# Side chains at the interface of a minibinder and a bacterial cupin

The starting design is a helical minibinder of 83 residues, and its target is a bacterial cupin.

Target sequence: MAGVQSRDFGSPDETRTPDKTRVDLVRMGGTTVGRFTFEPGWRWSECIKPVAGTDSCNARHVGIVHSGRLGVRHDDGTELDLNAGDAYVIEPGHDAWVIGDERFVAFEFESRAAEEYAKG

Starting design: GPSSSSPLSAAGRREVREMFLEDFREAAEGAYYFLRFFGISEDVLEIQREVLEENPDHPNYERQRRLYEELVAEYERRKAARQ

Folding the sequences together gives this model.
């Protein structure tokens, strides 16, 4: 494994495009980074729920907002807006929607090395 | 197959199934990560299991079976954490 790796999101390893959504994935060893692009009018419960099949999103998200604004409501009743430059954690059990006419772009991070380290 | 009472529509089921078939054809993990990022349901896991059972001799079978097992484990972890 090389000591330094980089990937270009213009040439992702994988792309998925459900309704009003683009997810680009790049892999670097045990690390995956996703670029999420949601168009105006996007809402998880409308655009994603039909293929996820859960009542609300049950994923935990850790990321950074590149541009646009996203409303998030958790099942516990808390709600907030995410803005460009924000780092965020969204706990499982939520819905989300693009605010305004600007598309939302964010980056989210996952690393299998961190999971192995936590187990060990 | 799953019962007619499944919460996914016929269109949703076809889309999910195609995501898993694409991973089979391309030796990819895209469906796995997509579902981890957006939500995992029992219906989706059943569709993945069905795709596996339909392709037991495919050269990518073992990799896709392991991804299925990992997604099931993640689903169970999330379900337990909601308790």
């Amino acid at each position: 494994m090389a000591g330094v790796q980089s990937r270009d999101f213009g040439s992702p390893d994988e792309t998925r495009t459900p309704d009003k959504t683009r997810v680009d994935l790049v892999r670097m060893g045990g690390t995956t980074v996703g670029r999420f692009t949601f168009e105006p009018g996007w809402r998880w419960s409308e655009c994603i729920k039909p293929v996820a099949g859960t009542d609300s999103c049950n994923a935990r998200h850790v990321g950074i907002v590149h541009s646009g604004r996203l409303g998030v409501r958790h099942d516990d009743g808390t709600e907030l807006d995410l803005n460009a430059g924000d780092a965020y954690v969204i706990e499982p059990g939520h819905d989300a929607w693009v605010i305004g006419d600007e598309r939302f772009v964010a980056f989210e991070f996952e690393s299998r090395a961190a999971e192995e380290y936590a187990k060990g | 197959g799953p019962s007619s009472s499944s919460p996914l529509s016929a269109a949703g089921r076809r889309e999910v199934r195609e995501m898993f078939l694409e991973d089979f054809r391309e030796a990819a993990e895209g469906a796995y990560y997509f579902l981890r990022f957006f939500g995992i349901s029992e219906d989706v896991l059943e569709i993945q299991r069905e795709v596996l059972e339909e392709n037991p001799d495919h050269p990518n079978y073992e990799r896709q079976r392991r991804l299925y097992e990992e997604l099931v484990a993640e689903y169970e972890r999330r379900k337990a954490a909601r308790q």

Every structure and outcome here is a computational prediction, and none has been confirmed by experiment.

The binder lays its second helix against the target's β-sheet. Binder Y33, F37 and F38 rest on the strands, while binder F34 reaches target P18, I48 and V51. Around this hydrophobic centre, binder E22 and D23 form salt bridges with target R16, binder R36 pairs with target E110 and E115, and binder R78 hydrogen-bonds to target N58.

Each candidate is made from the best design so far, the incumbent, and compared with it. All mutations are in the binder, and target residues are always named as such.

## The second helix and its flanks

Problem: In the N-terminal tail, S4 has no steady partner. In the second helix, F37 rests on target F36 and hydrogen-bonds through its backbone to target H61. Would S4G/F37T be preferred over the starting design for engaging the target?

Solution: Yes, it is predicted to bind better and becomes the incumbent. G4 makes a backbone-to-backbone hydrogen bond with target D55, and T37 keeps the phenylalanine's contacts. Binder Y33 gains target V23 and F36, giving up contact with target E110 and hydrogen bonds to target T32 and R112. Glycine may let the tail bend, and threonine may leave Y33 room to settle, but neither mutation can be credited alone.

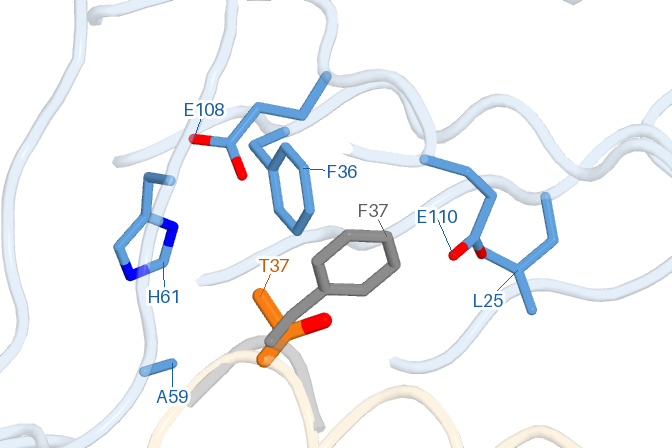
F37T, with the old side chain gray, the new one orange and target residues, including F36, H61 and E108, blue. In every panel, a dashed line is a polar contact in that particular model; the text goes by what most predictions agree on, which may be fewer bonds.

Problem: E15, in the first helix, touches target V51, and Y33 covers target V23, L25, T32 and F36. Is binding lower or higher after E15W/Y33M?

Solution: Predicted binding is far lower, and the candidate cannot be placed reliably on the target. Flexible methionine may be a poor substitute for a flat ring on the sheet, though the bulky tryptophan could also contribute.

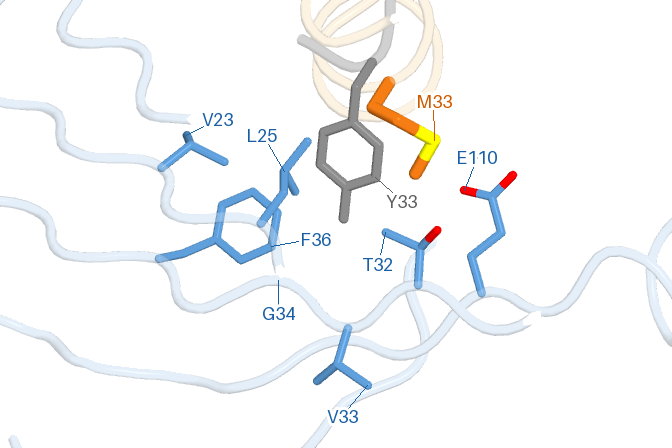
Y33M beside target V23, L25, T32 and F36.

Problem: S41, in the loop after the second helix, hydrogen-bonds to the backbone of target A52 and touches target G53. Could S41V give the binder a tighter hold?

Solution: No, the modelled hold is far looser, with no dependable bound arrangement. Valine has no hydroxyl to offer the target backbone, and its branched shape probably crowds this close approach.

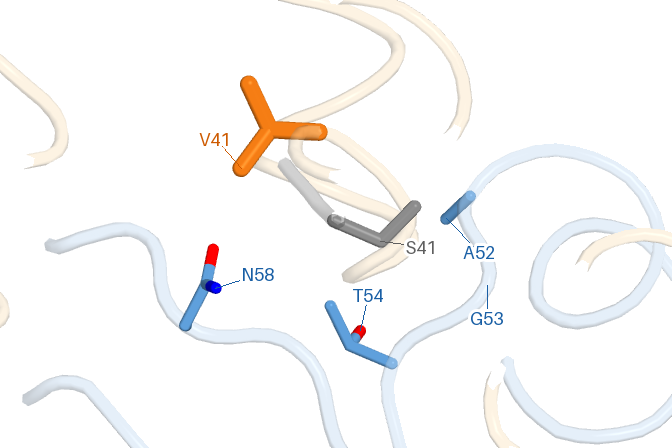
S41V laid onto the earlier design's pose, near target A52, G53, T54 and N58.

Problem: E29 opens the second helix, with a salt bridge to target R27 and a backbone hydrogen bond to the like-charged target E14. R78, in the fourth helix, bonds to target N58 and lies against target A59. What happens to binding with E29W/R78Y?

Solution: It is predicted to get much weaker, and the binder's placement becomes uncertain. Aromatic rings probably cannot reproduce these polar links, though the cost of each mutation is unknown.

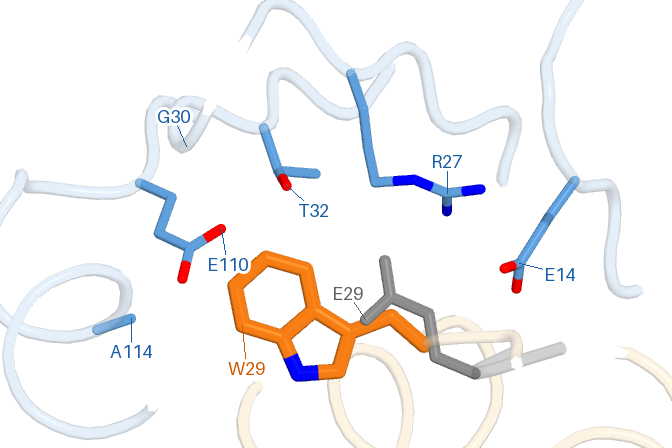
E29W near target E14, R27 and T32.

## Around target E14, H61 and N58

Problem: A28, in the loop before the second helix, only grazes target E14 and R16. Does A28D enhance binding?

Solution: No, it reduces predicted binding. D28 presses against target E14, so the larger side chain probably brings both crowding and repulsion between carboxylates.

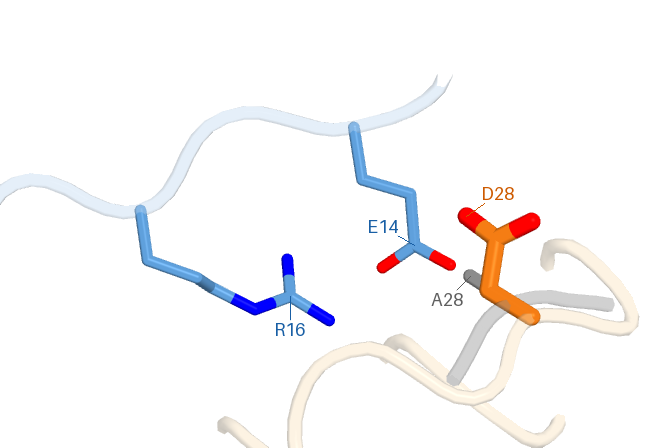
A28D beside target E14 and R16.

Problem: T37 sits on target F36, its backbone bonded to target H61. Would T37I be preferred over the incumbent?

Solution: No, the incumbent is predicted to bind far better. I37 keeps those contacts and binder S5 meets target T54, but binder Y33 loses target V23 and F36. Y33 also lacks that packing with phenylalanine at position 37, which suggests that a small, polar neighbour lets the ring seat better than a larger hydrophobic one does.

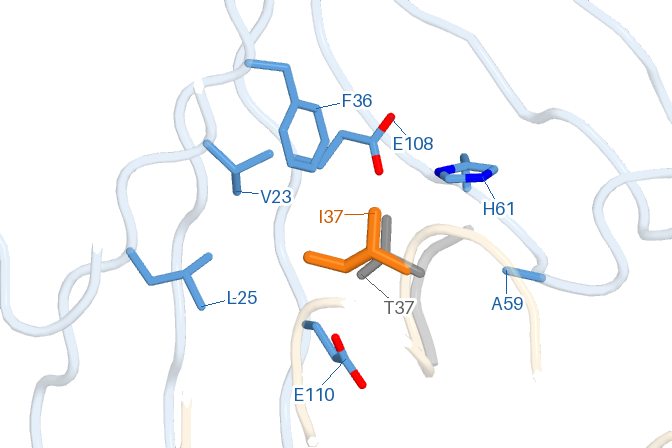
T37I among target F36, H61, E108 and E110.

Problem: E15 leans on target V51, while R78 hydrogen-bonds to both the backbone and side chain of target N58. Is binding lower or higher after E15R/R78S?

Solution: Much lower in the prediction, which yields no trustworthy complex. Serine is probably too short to reach target N58, and the charge reversal at position 15 may add a cost.

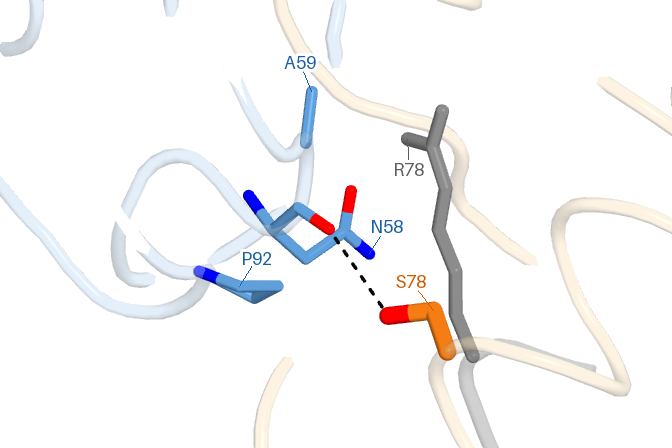
R78S with target N58, A59 and P92.

Problem: G39, just past the second helix, brushes target A52, T54, C57 and N58. Could G39T tighten the hold?

Solution: No, the expected hold is much looser, and no clear binding mode emerges. Glycine at a helix end often takes backbone angles that threonine tolerates poorly, and there may also be no room for a side chain.

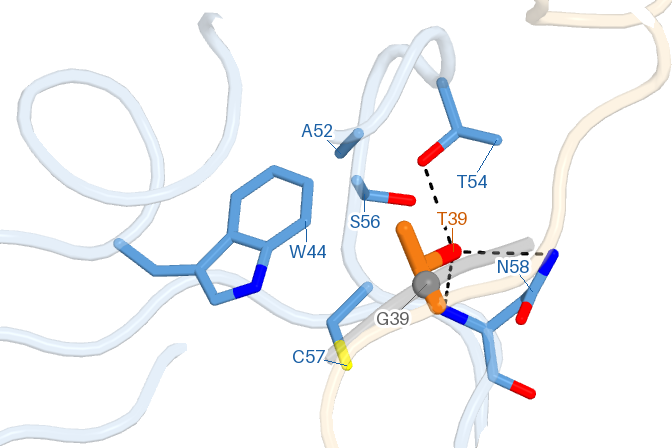
G39T surrounded by target W44, A52, T54, C57 and N58.

Problem: D23, in the first helix, pairs with target R16 but lies near the negative target E14, and A28 lightly touches both. What happens to binding with D23S/A28N?

Solution: Predicted binding weakens. S23 has no steady partner, N28 lies against target E14, and binder M19 and F34 now meet target R16. The lost salt bridge, a larger residue at position 28, or both may outweigh any relief from repulsion.

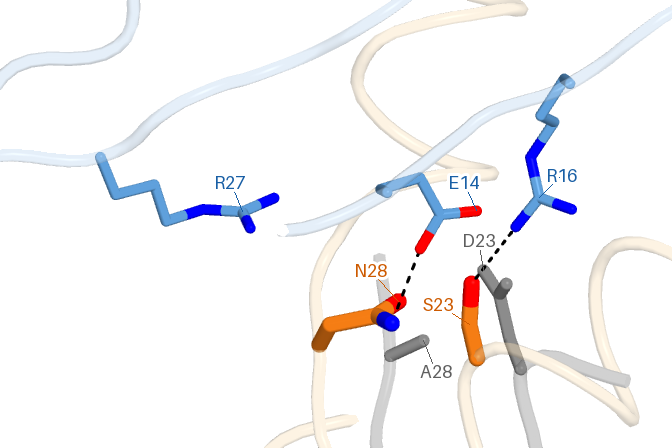
D23S/A28N near target E14, R16 and R27.

## The target's sheet and its rim

Problem: Y33 spreads its ring over target V23, L25, T32 and F36. Does Y33F enhance binding?

Solution: No, computed binding is reduced. F33 touches the same residues, so the contacts do not explain the loss. The hydroxyl appears to matter, perhaps because the edge of this patch is polar.

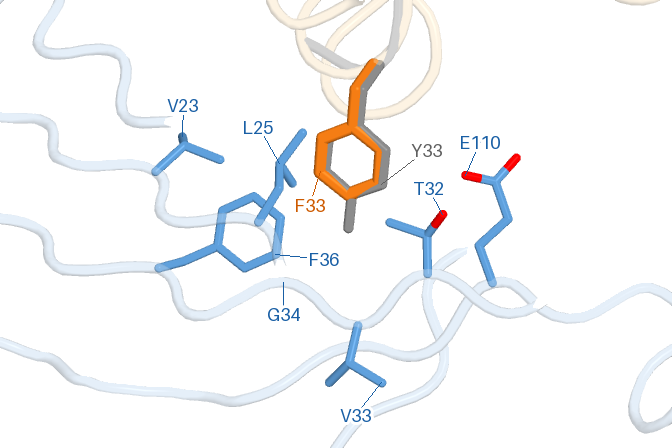
Y33F over target V23, L25, T32 and F36.

Problem: L8, in the tail, nestles against target V51 and G53. Would L8W be preferred over the incumbent?

Solution: No, the incumbent is expected to bind better. W8 keeps only target G53. Binder A28 gains contact with target E14, but the hydrogen bonds from binder G4 and S6 to target D55 disappear, as does the one from S6 to target G53. The large indole probably displaces the tail.

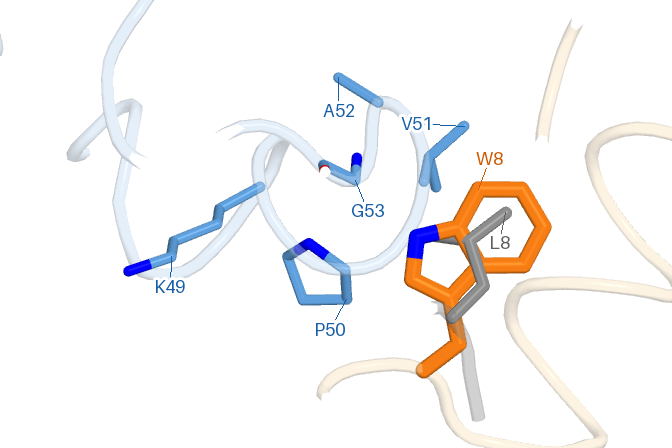
L8W beside target P50, V51 and G53.

Problem: A31, in the second helix, makes only glancing contact with target R16. Is binding lower or higher after A31E?

Solution: Lower, as modelled. E31 forms no salt bridge with target R16, and binder E22 loses its own. Binder Y33 gains target E110, and binder E29 is no longer close to target E14. Another acid may disturb an arginine that already has partners.

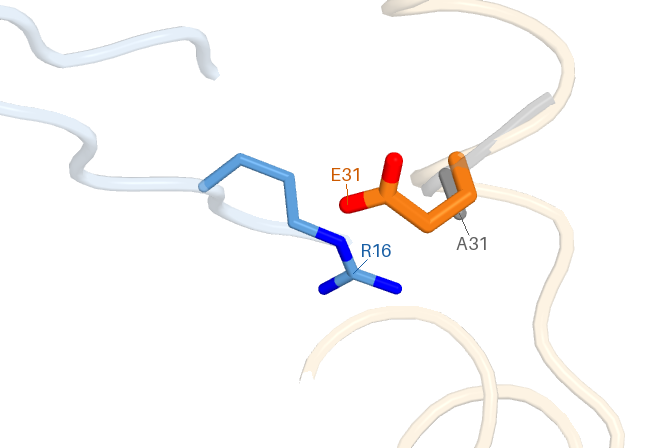
A31E next to target R16.

Problem: Y33 lies on target V23, L25, T32 and F36, and one helical turn later R36 forms a salt bridge with target E110. Could Y33F/R36M give a tighter hold?

Solution: No, the predicted hold is far looser. F33 trades target F36 for target E110, and M36 merely skims target A59. The drop exceeds that of Y33F alone, suggesting that the salt bridge matters, at least alongside F33.

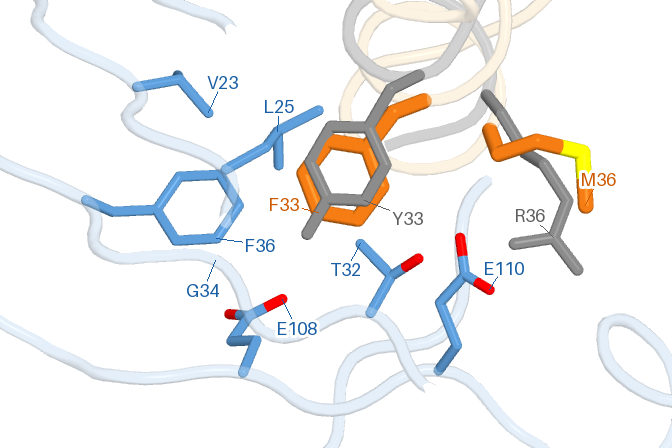
Y33F/R36M with target L25, T32, F36 and E110.

Problem: The Y33 ring contacts target T32 and the hydrophobic target V23, L25 and F36. What happens to binding with Y33N?

Solution: It gets much weaker in the prediction. N33 hydrogen-bonds to target E14 but retains only target L25 from the old patch. Binder E22 loses its salt bridge to target R16, and binder D23 and E29 no longer sit close to target E14. A new polar bond seemingly cannot replace broad aromatic coverage.

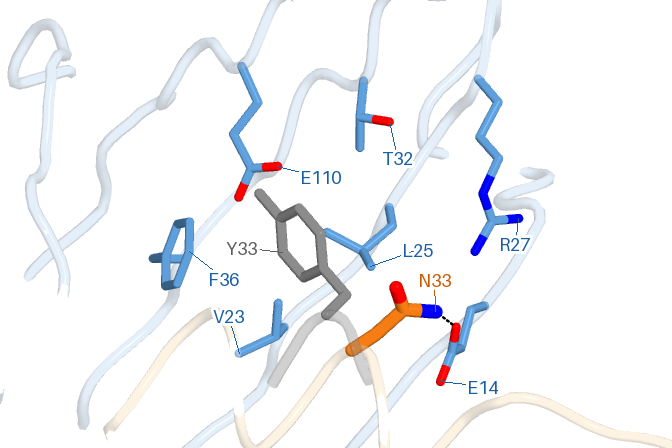
Y33N near target E14, V23, L25 and F36.

Problem: R78 lies along target N58 and A59, hydrogen-bonding to the former. Does R78T enhance binding?

Solution: No, it greatly reduces predicted binding. T78 still touches target N58 but loses the hydrogen bonds and target A59. New contacts from binder S5 to target T54 and binder Y33 to target E110 do not compensate. This single mutation points to arginine's reach and hydrogen-bond donors as important.

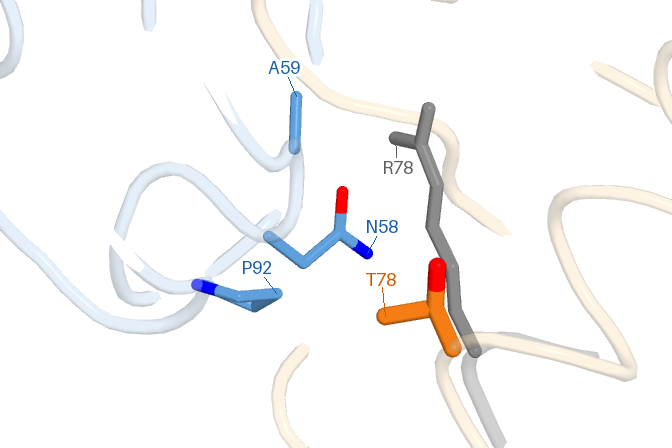
R78T facing target N58, A59 and P92.

## The stretch from target V51 to A59

Problem: L35, in the second helix, scarcely reaches target V51 and A52. Would L35F be preferred over the incumbent?

Solution: Yes, it is predicted to bind better, and L35F joins S4G/F37T in the incumbent. F35 rests against both target residues, probably because its longer, flat side chain fills a hydrophobic gap that leucine leaves open.

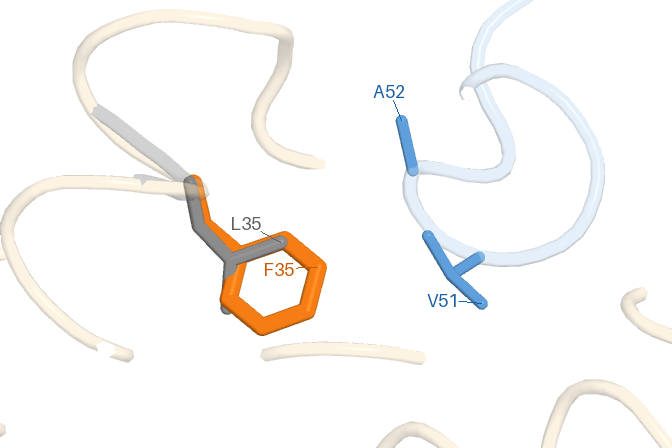
L35F beside target V51 and A52.

Problem: S5, in the tail, hovers at the edge of target G53, T54 and D55. Is binding lower or higher after S5E?

Solution: Predicted binding is higher, so S5E is carried forward. E5 lies against target T54. No salt bridge appears, so the benefit may owe more to length than to charge.

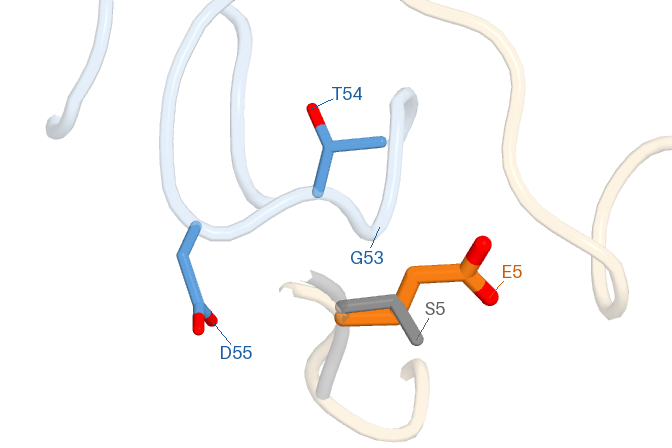
S5E alongside target G53, T54 and D55.

Problem: E22, in the first helix, lies against target R16 in a salt bridge, and R78 engages target N58 and A59. Could E22D/R78V tighten the hold?

Solution: No, the computed hold is looser. D22 has no steady contact, V78 touches target N58 without hydrogen bonds, and binder R36 loses its salt bridge to target E110. Both replacements probably fall short of the old interactions, though their effects cannot be separated.

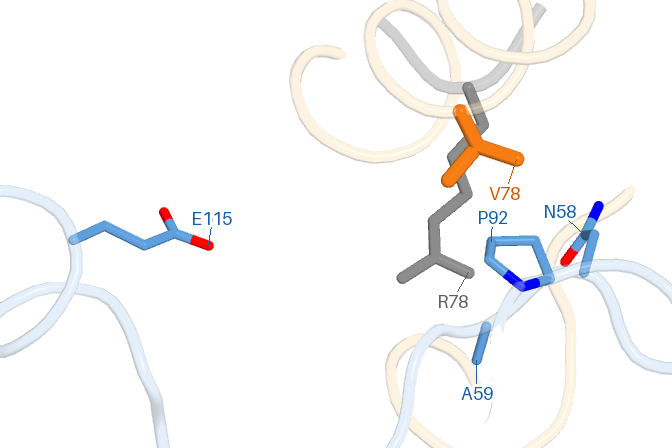
R78V with target N58, A59, P92 and E115.

Problem: R82, near the end of the fourth helix, has only marginal contact with target N58. What happens to binding with R82K?

Solution: Nothing really; predicted binding is roughly unchanged, and the incumbent stays. K82 has no lasting target contact, consistent with a peripheral position that tolerates a swap of like charges.

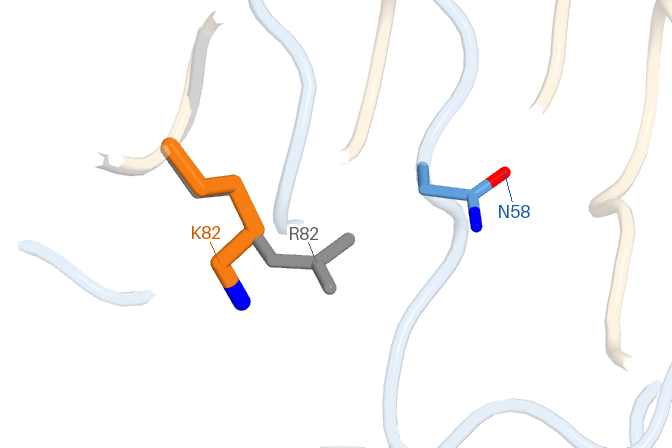
R82K near target N58.

## The whole interface

The best design overall carries S4G/S5E/L35F/F37T. It has a confidently modelled interface and is predicted to bind far better than the starting design.

Final design: GPSGESPLSAAGRREVREMFLEDFREAAEGAYYFFRTFGISEDVLEIQREVLEENPDHPNYERQRRLYEELVAEYERRKAARQ

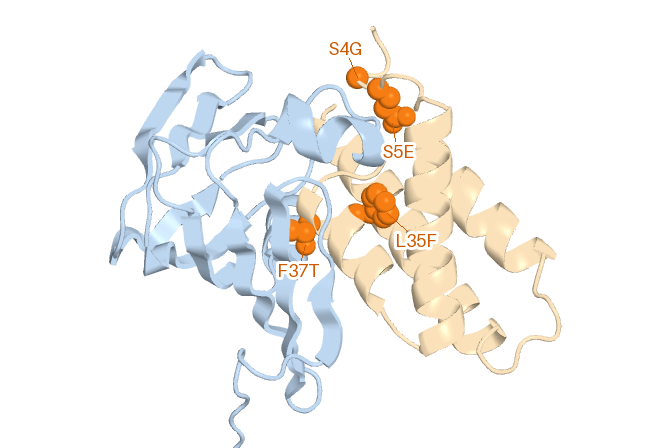
The final complex, with the target pale blue, the binder pale orange and the side chains that differ from the start as orange spheres.

At the centre, the predictions favor an aromatic face on the binder's second helix: tyrosine at 33 over the sheet, and phenylalanine at 35 against target V51 and A52. Binder F34 and F38 complete that face, although no candidate tests them. Beside the rings, they favor small residues: alanine at 28 and 31, threonine at 37, glycine at 39 and a hydrogen-bonding serine at 41.

At the rim, they favor long polar side chains, most clearly arginine at 78 for target N58. The salt bridges from binder E22, E29 and R36 to target R16, R27 and E110, respectively, also seem worth keeping, though the evidence comes from paired mutations. The favored tail follows the target from V51 to D55, with glutamate at 5, leucine at 8 and glycine at 4, the last tested only together with F37T.

The predictions argue against added acids at binder positions 28 and 31, extra bulk at 8, 37, 39 and 41, a short side chain at 78, and removing either the ring or the hydroxyl of binder Y33.